The target is the (S)-ureidoglycine aminohydrolase cupin domain-containing protein from Labedella.

Target sequence: MPDLVPAPNSVLHLADVALDPLDAGDGAPPTRWTELGPVVDGGGDVVSMGVWEMEPGVAFDTEADEVFVVLSGDGSIDFLDTGEGVVIGAGDLVRLAAGSRTRWTVTRTIRKLYLAP

Starting binder sequence: GIRIVELTPSEARGLRNIIYKARKYPGFFLNDDLPEDAEIDIVRVEVDKNGILSVRIEDYIVKLPLEKILKNIPLSGPHKILLRRLLRIARAQ

Structure prediction before any mutation:
């Protein structure tokens, strides 16, 4: 199964990446994903890189350390431990701290590029 | 019971990346006879009722205790969801 990380000196058009269903359990909004491949940093640590999509709906998670760029869509994230929330959309860079309990509310299908150590 | 699990292409790539990551945490694998520089091309995946995932990579086998990995290795949301799905299959046996 090939790695989807683009070859050196090439481009991958993220909007064109085919995604597969991600089974998050009954009642979860439809979620799709693919991993593009591991990224190994200069210290030998593996960082996961992939594309993720969630259709409109509400989902809960306990997050890992992650940064992501919203490629398309609209929604919000409520941080349940603090009571704060953020609104997110295309072009936003978001950082999530490990252990954060979140409620995602998606109003227009969100597609994101994520990096998770 | 042992069950063969079919993976989508995304799940197969995700599991490959979980294996790359988990190999940085020695002591969790029950069996890892995969050479350090081997290309991970998953051929078959089986899960037993005890939550041990056996991943066949060409002539090699990697055995992963799913619950220990979930509890002790920092994993992305999608990786956690994948491993939880495999655990549900294990427990349904």
């Amino acid at each position: 199964m090939p790695d989807l990380v683009p070859a050196p000196n090439s481009v991958l058009h993220l909007a064109d990446v085919a995604l597969d269903p991600l089974d998050a359990g009954d009642g979860a909004p439809p979620t799709r994903w693919t991993e593009l491949g591991p990224v190994v940093d200069g210290g030998g640590d593996v960082v996961s890189m992939g594309v993720w999509e969630m259709e409109p709906g509400v989902a809960f998670d306990t997050e890992a350390d992650e940064v992501f760029v919203v490629l398309s869509g609209d929604g919000s994230i409520d941080f349940l431990d603090t009571g704060e929330g953020v609104v997110i959309g295309a072009g936003d860079l978001v950082r999530l701290a490990a252990g954060s309990r979140t409620r995602w509310t998606v109003t227009r299908t969100i597609r994101k590029l994520y990096l998770a150590p | 019971g042992i069950r063969i699990v079919e993976l989508t292409p995304s799940e197969a790539r995700g599991l490959r990346n979980i294996i790359y990551k988990a190999r940085k945490y020695p002591g969790f694998f029950l069996n890892d006879d995969l050479p350090e520089d081997a290309e991970i091309d998953i051929v078959r995946v089986e899960v037993d009722k005890n939550g041990i995932l056996s991943v066949r990579i060409e002539d090699y086998i990697v055995k992963l205790p799913l619950e220990k990995i979930l509890k002790n290795i920092p994993l992305s949301g999608p990786h956690k969801i994948l491993l939880r799905r495999l655990l549900r299959i294990a427990r349904a046996q």

All structures and binding changes described here are computational predictions, not experimental observations.

## Mutant 1: S10H, G14R, K21M

With S10H, G14R and K21M, the binder is predicted to hold the target far less firmly. In the starting design, Ser10 of helix 1 hydrogen-bonds to the target's Asp20, Trp33 and Thr34. Binder Gly14 lies just off target Trp33 and Glu35, and binder Lys21 bonds to the backbone of target Pro117. The mutant has no reliable placement. Larger side chains at 10 and 14 may crowd the interface, but the mutations cannot be judged separately. The starting design remains the current lead.

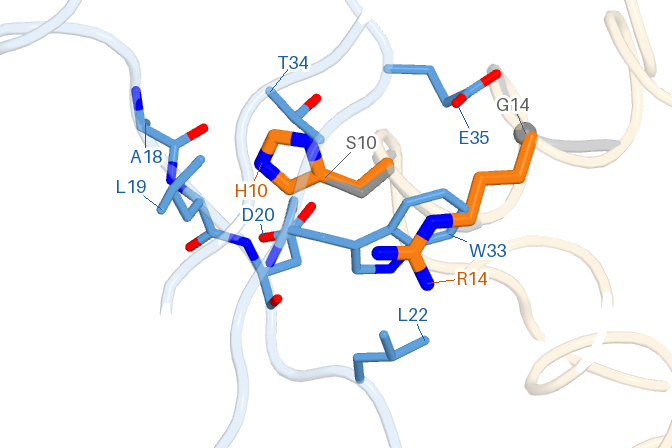
S10H and G14R, laid onto the earlier design's pose near target Asp20, Trp33, Thr34 and Glu35, with old side chains gray, new ones orange and target residues blue. Here and below, any dashes link polar atoms that lie close in one sampled model; a bond that most other predictions lack is treated as absent in the text.

## Mutant 2: R16V

What R16V produces in the model is essentially unaltered binding. The binder's Arg16 rests against target Met1 and forms a salt bridge with target Asp3, while valine makes no lasting contact. This charge pair on the target's N-terminal loop apparently contributes little, perhaps because water competes for it. Arg16 stays.

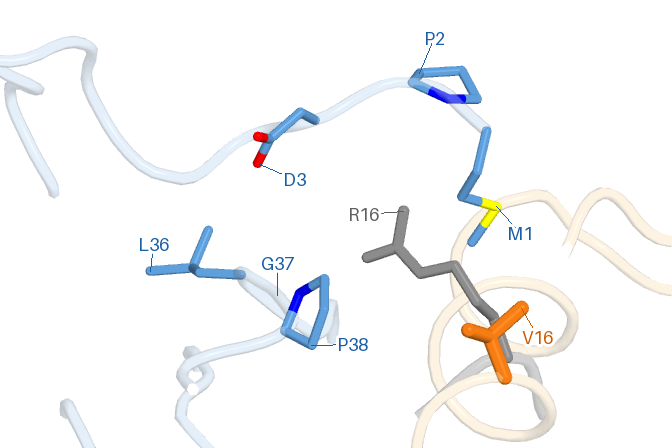
R16V beside target Met1, Asp3 and Pro38.

## Mutant 3: E11K, R13F, N17D

Consider E11K, R13F and N17D, which together are predicted to worsen binding greatly. Binder Glu11 only grazes target Trp33, but binder Arg13 hydrogen-bonds to the target's Thr34 and Glu35 backbone, and binder Asn17 bonds to Glu35. Phenylalanine cannot supply side-chain hydrogen bonds, and aspartate would put one negative charge beside another. Either could explain why no convincing complex emerges. None of the mutations is kept.

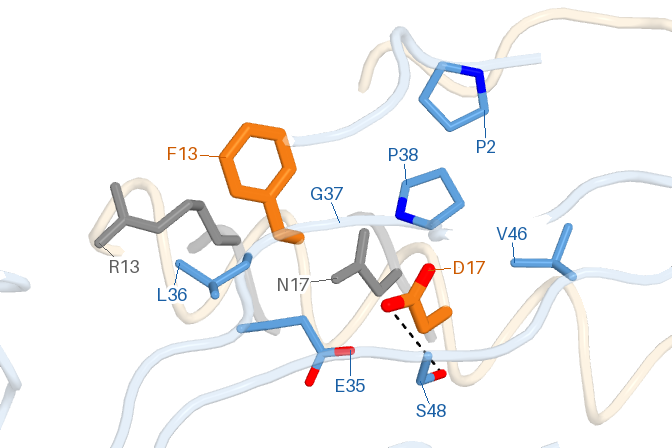
N17D and R13F near target Glu35, Gly37 and Pro38.

## Mutant 4: I81L

The I81L mutant is likely to bind the target about as well as the current lead. Position 81 lies in the binder's helix 3, where isoleucine and leucine both sit against the target's Leu22 and Ala24. Binder Lys24 also picks up a contact with target Gly44, to no evident benefit. Two aliphatic side chains of equal size seem interchangeable here, and the lead is unchanged.

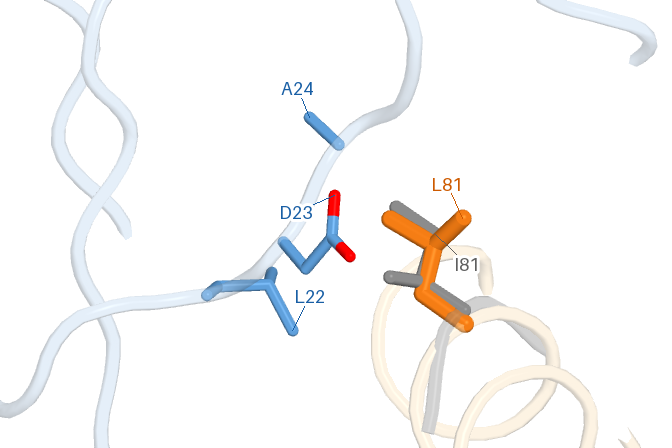
I81L beside target Leu22, Asp23 and Ala24.

## Mutant 5: P78F

P78F probably leaves the binder holding the target less tightly. Binder Pro78, in helix 3, nestles against the target's Leu22 and Trp33. With phenylalanine, the binder's position becomes uncertain. A hydrophobic patch does not always welcome a larger hydrophobe: this one may have room only for a compact ring, or the helix may depend on proline's rigidity. Pro78 is retained.

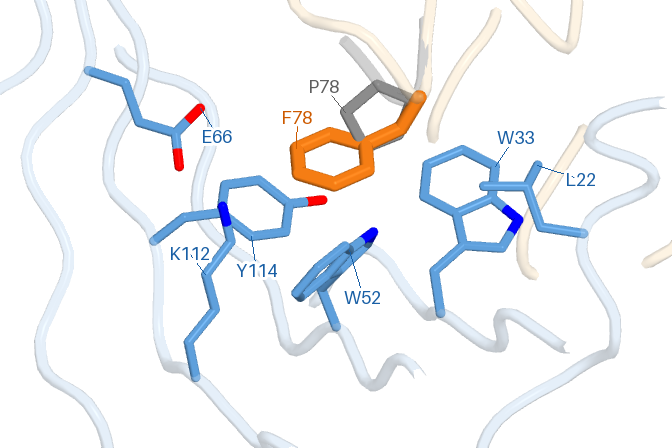
P78F near target Leu22, Trp33 and Tyr114.

## Mutant 6: I81W

With I81W, the binder is predicted to hold the target much more firmly. Tryptophan keeps isoleucine's contacts with the target's Leu22 and Ala24, extends to Gly25, and hydrogen-bonds to Asp61. Its indole ring offers both a broad nonpolar face and an NH donor. That pairing plausibly suits a spot where small loop residues lie near a carboxylate, and leucine offered neither the reach nor the donor. This mutant becomes the current lead.

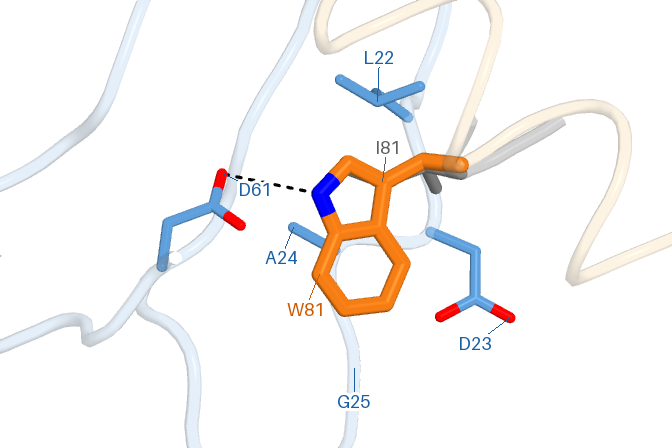
I81W among target Leu22, Ala24, Gly25 and Asp61.

## Mutant 7: N17V, Y20L, P74R

What N17V, Y20L and P74R produce is tighter predicted binding. In helix 1, Val17 gives up asparagine's hydrogen bond to target Glu35 but still lies against Glu35 and Pro38. Binder Leu20 touches the target's Pro38 and Val46, where tyrosine in the lead touches only Pro38. In a binder loop, Arg74 replaces a proline that had no stable contact, forming a salt bridge with target Asp65 and leaning on target Pro117.

Both the nonpolar fit and the charge pair could help, and this mutant cannot apportion the credit. All three mutations join Trp81 in the new lead.

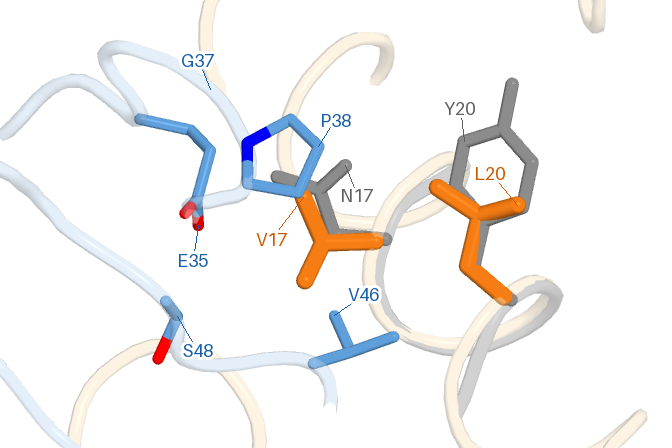
N17V and Y20L near target Glu35, Pro38 and Val46.

## Mutant 8: E11Q, R13L, P78Y

Consider E11Q, R13L and P78Y, a set expected to worsen binding sharply. No dependable pose is found. Binder Glu11 is peripheral, but leucine lacks Arg13's hydrogen-bond donors, and tyrosine puts a large ring where Pro78 meets the target's Leu22, Trp33 and Tyr114. The result with P78F makes that ring a suspect, though not the only one. The lead stands.

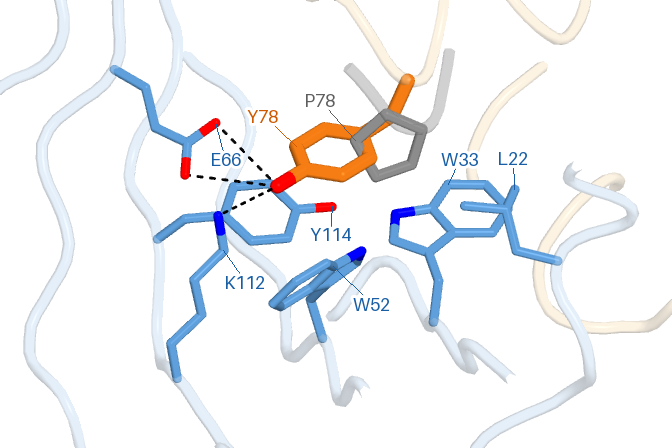
P78Y near target Leu22, Trp33 and Tyr114.

## Mutant 9: P9V

The P9V mutant is likely to bind far less avidly than the current lead. Binder Pro9 touches only target Met1, yet with valine the model cannot settle on a complex. So modest a contact hardly explains the loss. Proline may instead shape the start of helix 1, positioning the neighboring Ser10. Pro9 stays.

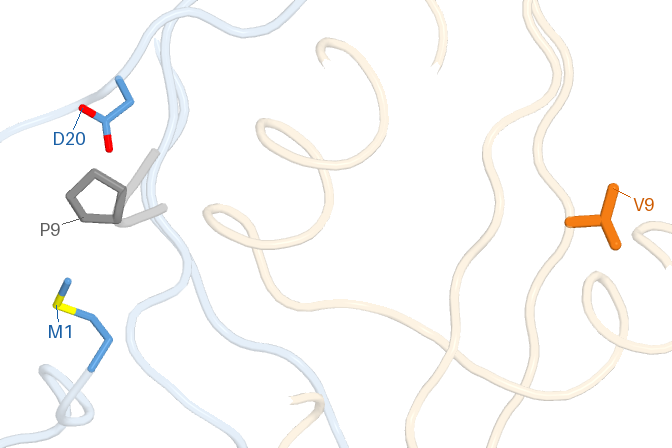
P9V, laid onto the earlier design's pose, near target Met1 and Asp20.

## Mutant 10: P9W, G14W, P78F

P9W, G14W and P78F probably leave the binder holding the target much less tightly. Three small binder residues become large aromatics, and no trustworthy placement results. Gly14 and Pro78 both lie near target Trp33, so crowding is plausible. Since replacing either Pro9 or Pro78 alone is already unfavorable, little can be concluded about Trp14. The mutant is set aside.

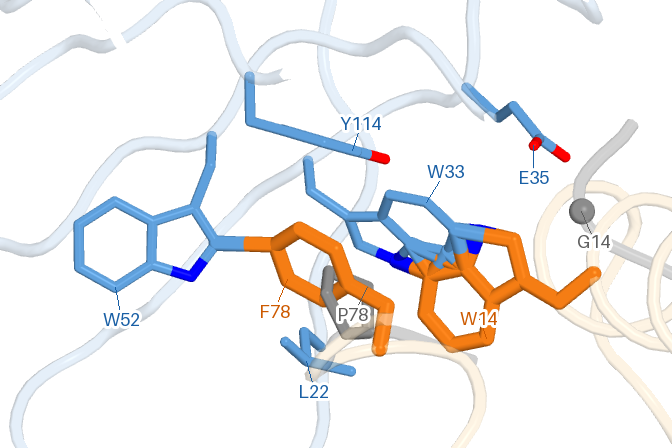
P78F and G14W around target Leu22, Trp33 and Glu35.

## Mutant 11: R16F, R74W, W81Y

With R16F, R74W and W81Y, the binder is predicted to hold the target less firmly. Phe16 loses arginine's contacts with the target's Asp3 and Pro38. Trp74 gives up the salt bridge to target Asp65 and lies against Thr62, Ala64, Ala98 and Gly99. Tyr81 preserves the hydrogen bond to target Asp61 but touches Leu22 in place of Gly25. Given the earlier tolerance of R16V, positions 74 and 81 are the likelier causes. The lead is unchanged.

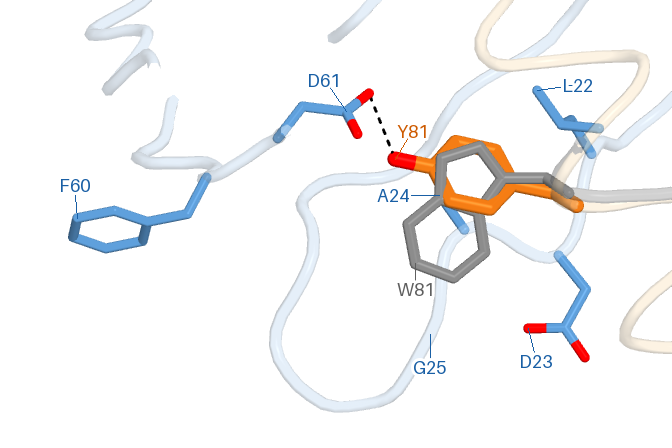
W81Y among target Leu22, Ala24, Gly25 and Asp61.

## Mutant 12: A12L, G14Y, D41L

What A12L, G14Y and D41L produce is much weaker predicted binding. Binder Ala12 just brushes target Met1, and Asp41, in a binder loop, hydrogen-bonds to that residue's backbone. Leucine cannot replace this side-chain bond, and tyrosine at 14 may collide with the target's Trp33 or Glu35. With no reliable structure for the complex, these remain guesses. Nothing is carried forward.

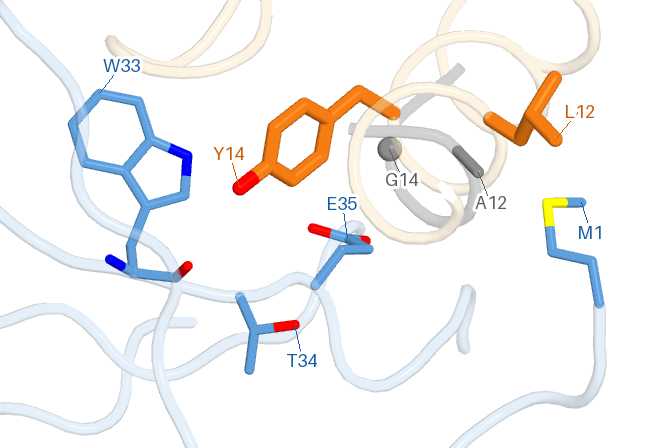
G14Y and A12L near target Met1, Trp33 and Glu35.

## Mutant 13: R13E, V17A, L75I

Consider R13E, V17A and L75I, which are computed to worsen binding severely. Binder Glu13 loses arginine's hydrogen bonds and its contacts with target Met1 and Leu4, and sits against the like-charged Glu35. Binder Ala17 no longer reaches target Pro38, while position 75 skims target Ala64 as before. Charge reversal and lost packing along helix 1 are both reasonable explanations. The lead stands.

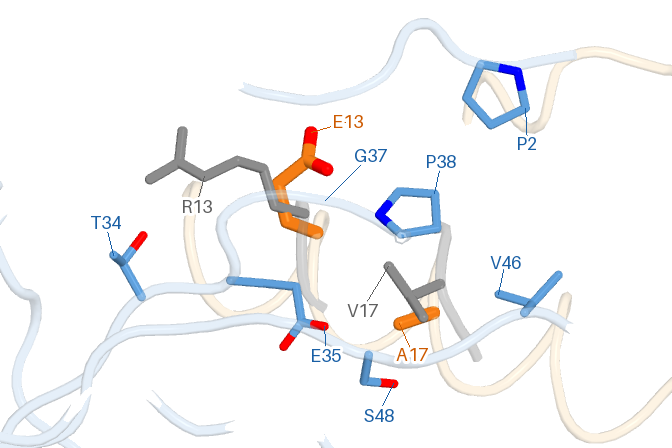
R13E and V17A near target Thr34, Glu35 and Pro38.

## Mutant 14: R74I

The R74I mutant is likely to bind far less avidly than the current lead. Isoleucine trades arginine's contacts with the target's Asp65 and Pro117 for Ala64 and Ala98. A new salt bridge between binder Lys80 and target Asp61 does not compensate. This single mutation shows that Arg74 matters to the lead in the model, presumably through its reach and positive charge, and it is retained.

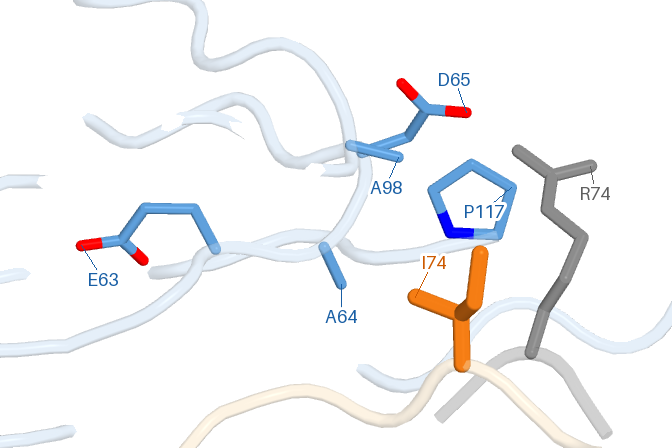
R74I near target Ala64, Asp65, Ala98 and Pro117.

## Mutant 15: S76Y

S76Y probably leaves the binder holding the target less tightly. Ser76, in a binder loop, makes only glancing contacts, whereas tyrosine presses against the target's Glu66, Tyr114 and Ala116. Meanwhile binder Arg74 loses target Pro117, and binder Pro78 loses target Tyr114. The ring may gain its contacts by displacing its neighbors, so filling an apparent gap can carry a cost. Ser76 stays.

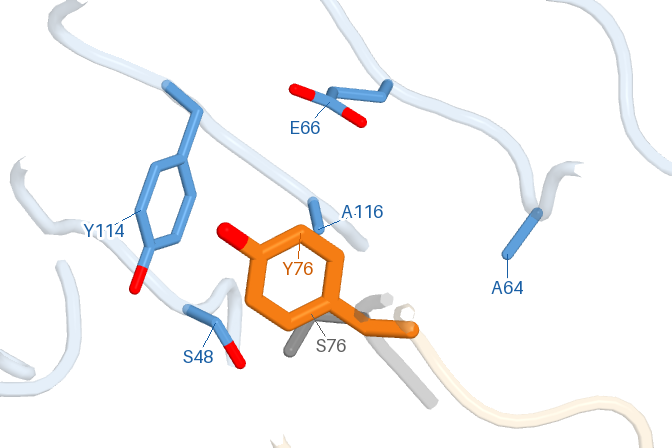
S76Y beside target Glu66, Tyr114 and Ala116.

## Mutant 16: V17N, R74P, W81I

With V17N, R74P and W81I, the binder is predicted to hold the target far less firmly. All three restore starting residues. Asn17 regains its hydrogen bond to target Glu35, but Pro74 cannot pair with target Asp65, and Ile81 reaches neither Gly25 nor Asp61 on the target. The loss agrees with the single mutations at 74 and 81 and leaves the value of Val17 unresolved. The reversions are not kept.

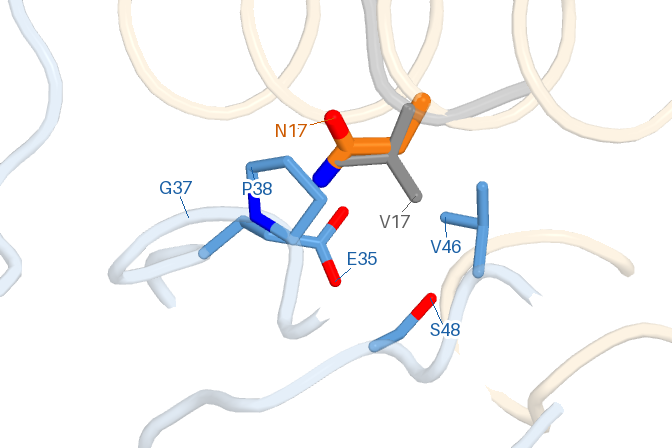
V17N near target Glu35, Gly37 and Pro38.

## Mutant 17: K21I, K80R, R88L

What K21I, K80R and R88L produce is weaker computed binding. Binder Ile21 still touches target Val46 but loses the hydrogen bond to the Pro117 backbone. In helix 3, Leu88 loses the salt bridge to target Asp23, while Arg80 gains one with Asp61 and bonds to the Thr62 backbone. The lost polar contacts may outweigh the new ones, although no mutation is isolated. The lead is unchanged.

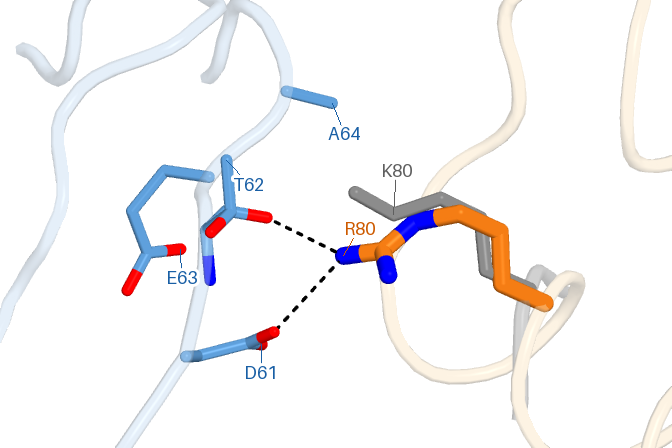
K80R beside target Asp61, Thr62 and Glu63.

## Mutant 18: R74W

Consider R74W, which on its own is predicted to worsen binding greatly. Tryptophan again spreads over the target's Thr62, Ala64, Ala98 and Gly99, leaving Asp65 and Pro117. As with isoleucine, nonpolar contact seems a poor substitute for the salt bridge. The contacts do not explain why the loss is milder when R16F and W81Y accompany this mutation. Arg74 stays.

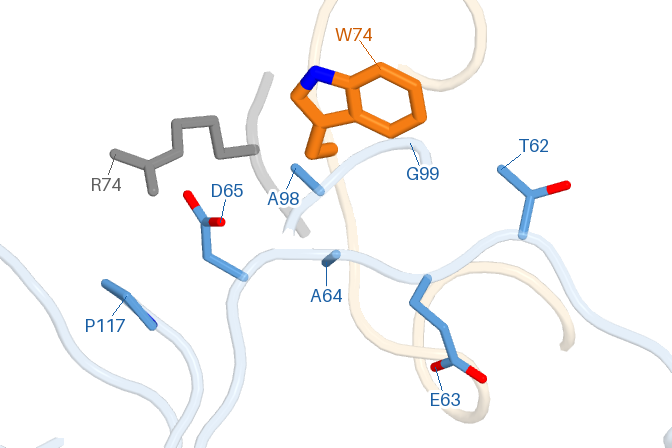
R74W near target Thr62, Ala64, Asp65, Ala98 and Gly99.

## Mutant 19: R13I, V17K, K24N

The mutant carrying R13I, V17K and K24N is likely to bind far less avidly than the current lead. Binder Lys17 gains a salt bridge with target Glu35 and a hydrogen bond to the Gly37 backbone. However, Ile13 retains only packing against Glu35, Asn24 loses lysine's bond to the target's Gly44 backbone, and binder Leu20 loses target Pro38. A positive charge at 17 apparently cannot offset these losses, and the mutant is dropped.

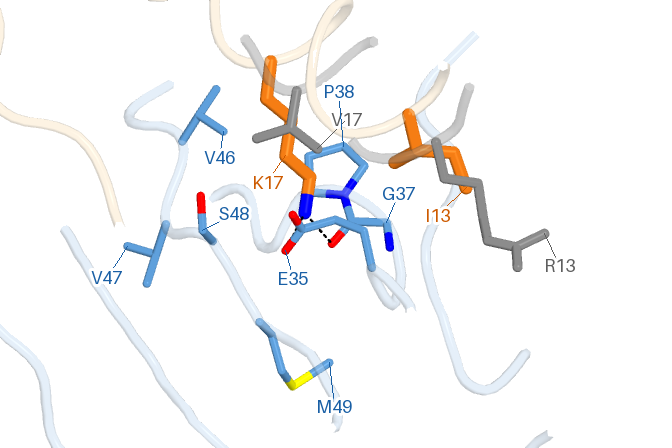
V17K and R13I near target Glu35, Gly37, Pro38 and Val46.

## What this target wants from a binder

The best design overall is mutant 7, which carries N17V, Y20L, P74R and I81W and is predicted to bind much more tightly than the starting design.

Final binder sequence: GIRIVELTPSEARGLRVIILKARKYPGFFLNDDLPEDAEIDIVRVEVDKNGILSVRIEDYIVKLPLEKILKNIRLSGPHKWLLRRLLRIARAQ

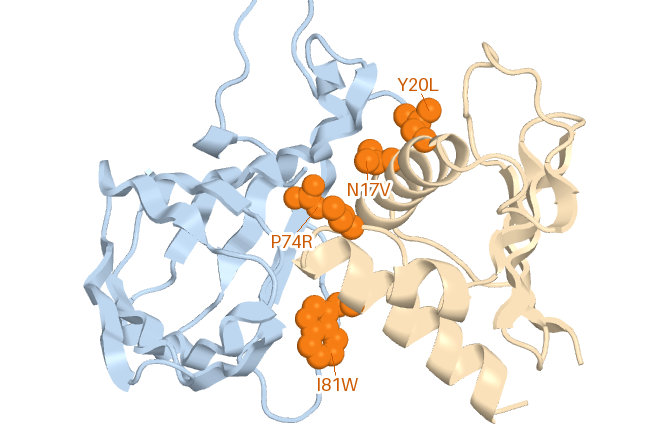
The final complex, with the target pale blue, the binder pale orange and side chains that differ from the start shown as orange spheres.

The predictions most clearly favor tryptophan at binder position 81, covering the target's Ala24 and Gly25 and hydrogen-bonding to Asp61, and arginine at 74, pairing with target Asp65. They also favor keeping the binder's Pro9 and Pro78 and a small residue at 76. Single mutations support each of these choices.

Along helix 1, the evidence comes mostly from combined mutations. It favors Ser10 and Arg13 as hydrogen-bonding partners for the target's Asp20 and Trp33 to Glu35, glycine at 14, and medium aliphatic side chains at 17 and 20 against target Pro38 and its neighbors. The polar contacts of binder Lys21, Lys24, Asp41 and Arg88 are tentatively worth preserving, while Arg16 appears dispensable.

The predictions argue against hydrophobic replacements for Arg74, aromatic rings at 76 or 78 and, less certainly, bulk at 14 or the loss of Arg13. Added contacts appear to pay only when they suit the local chemistry and leave the existing interface in place.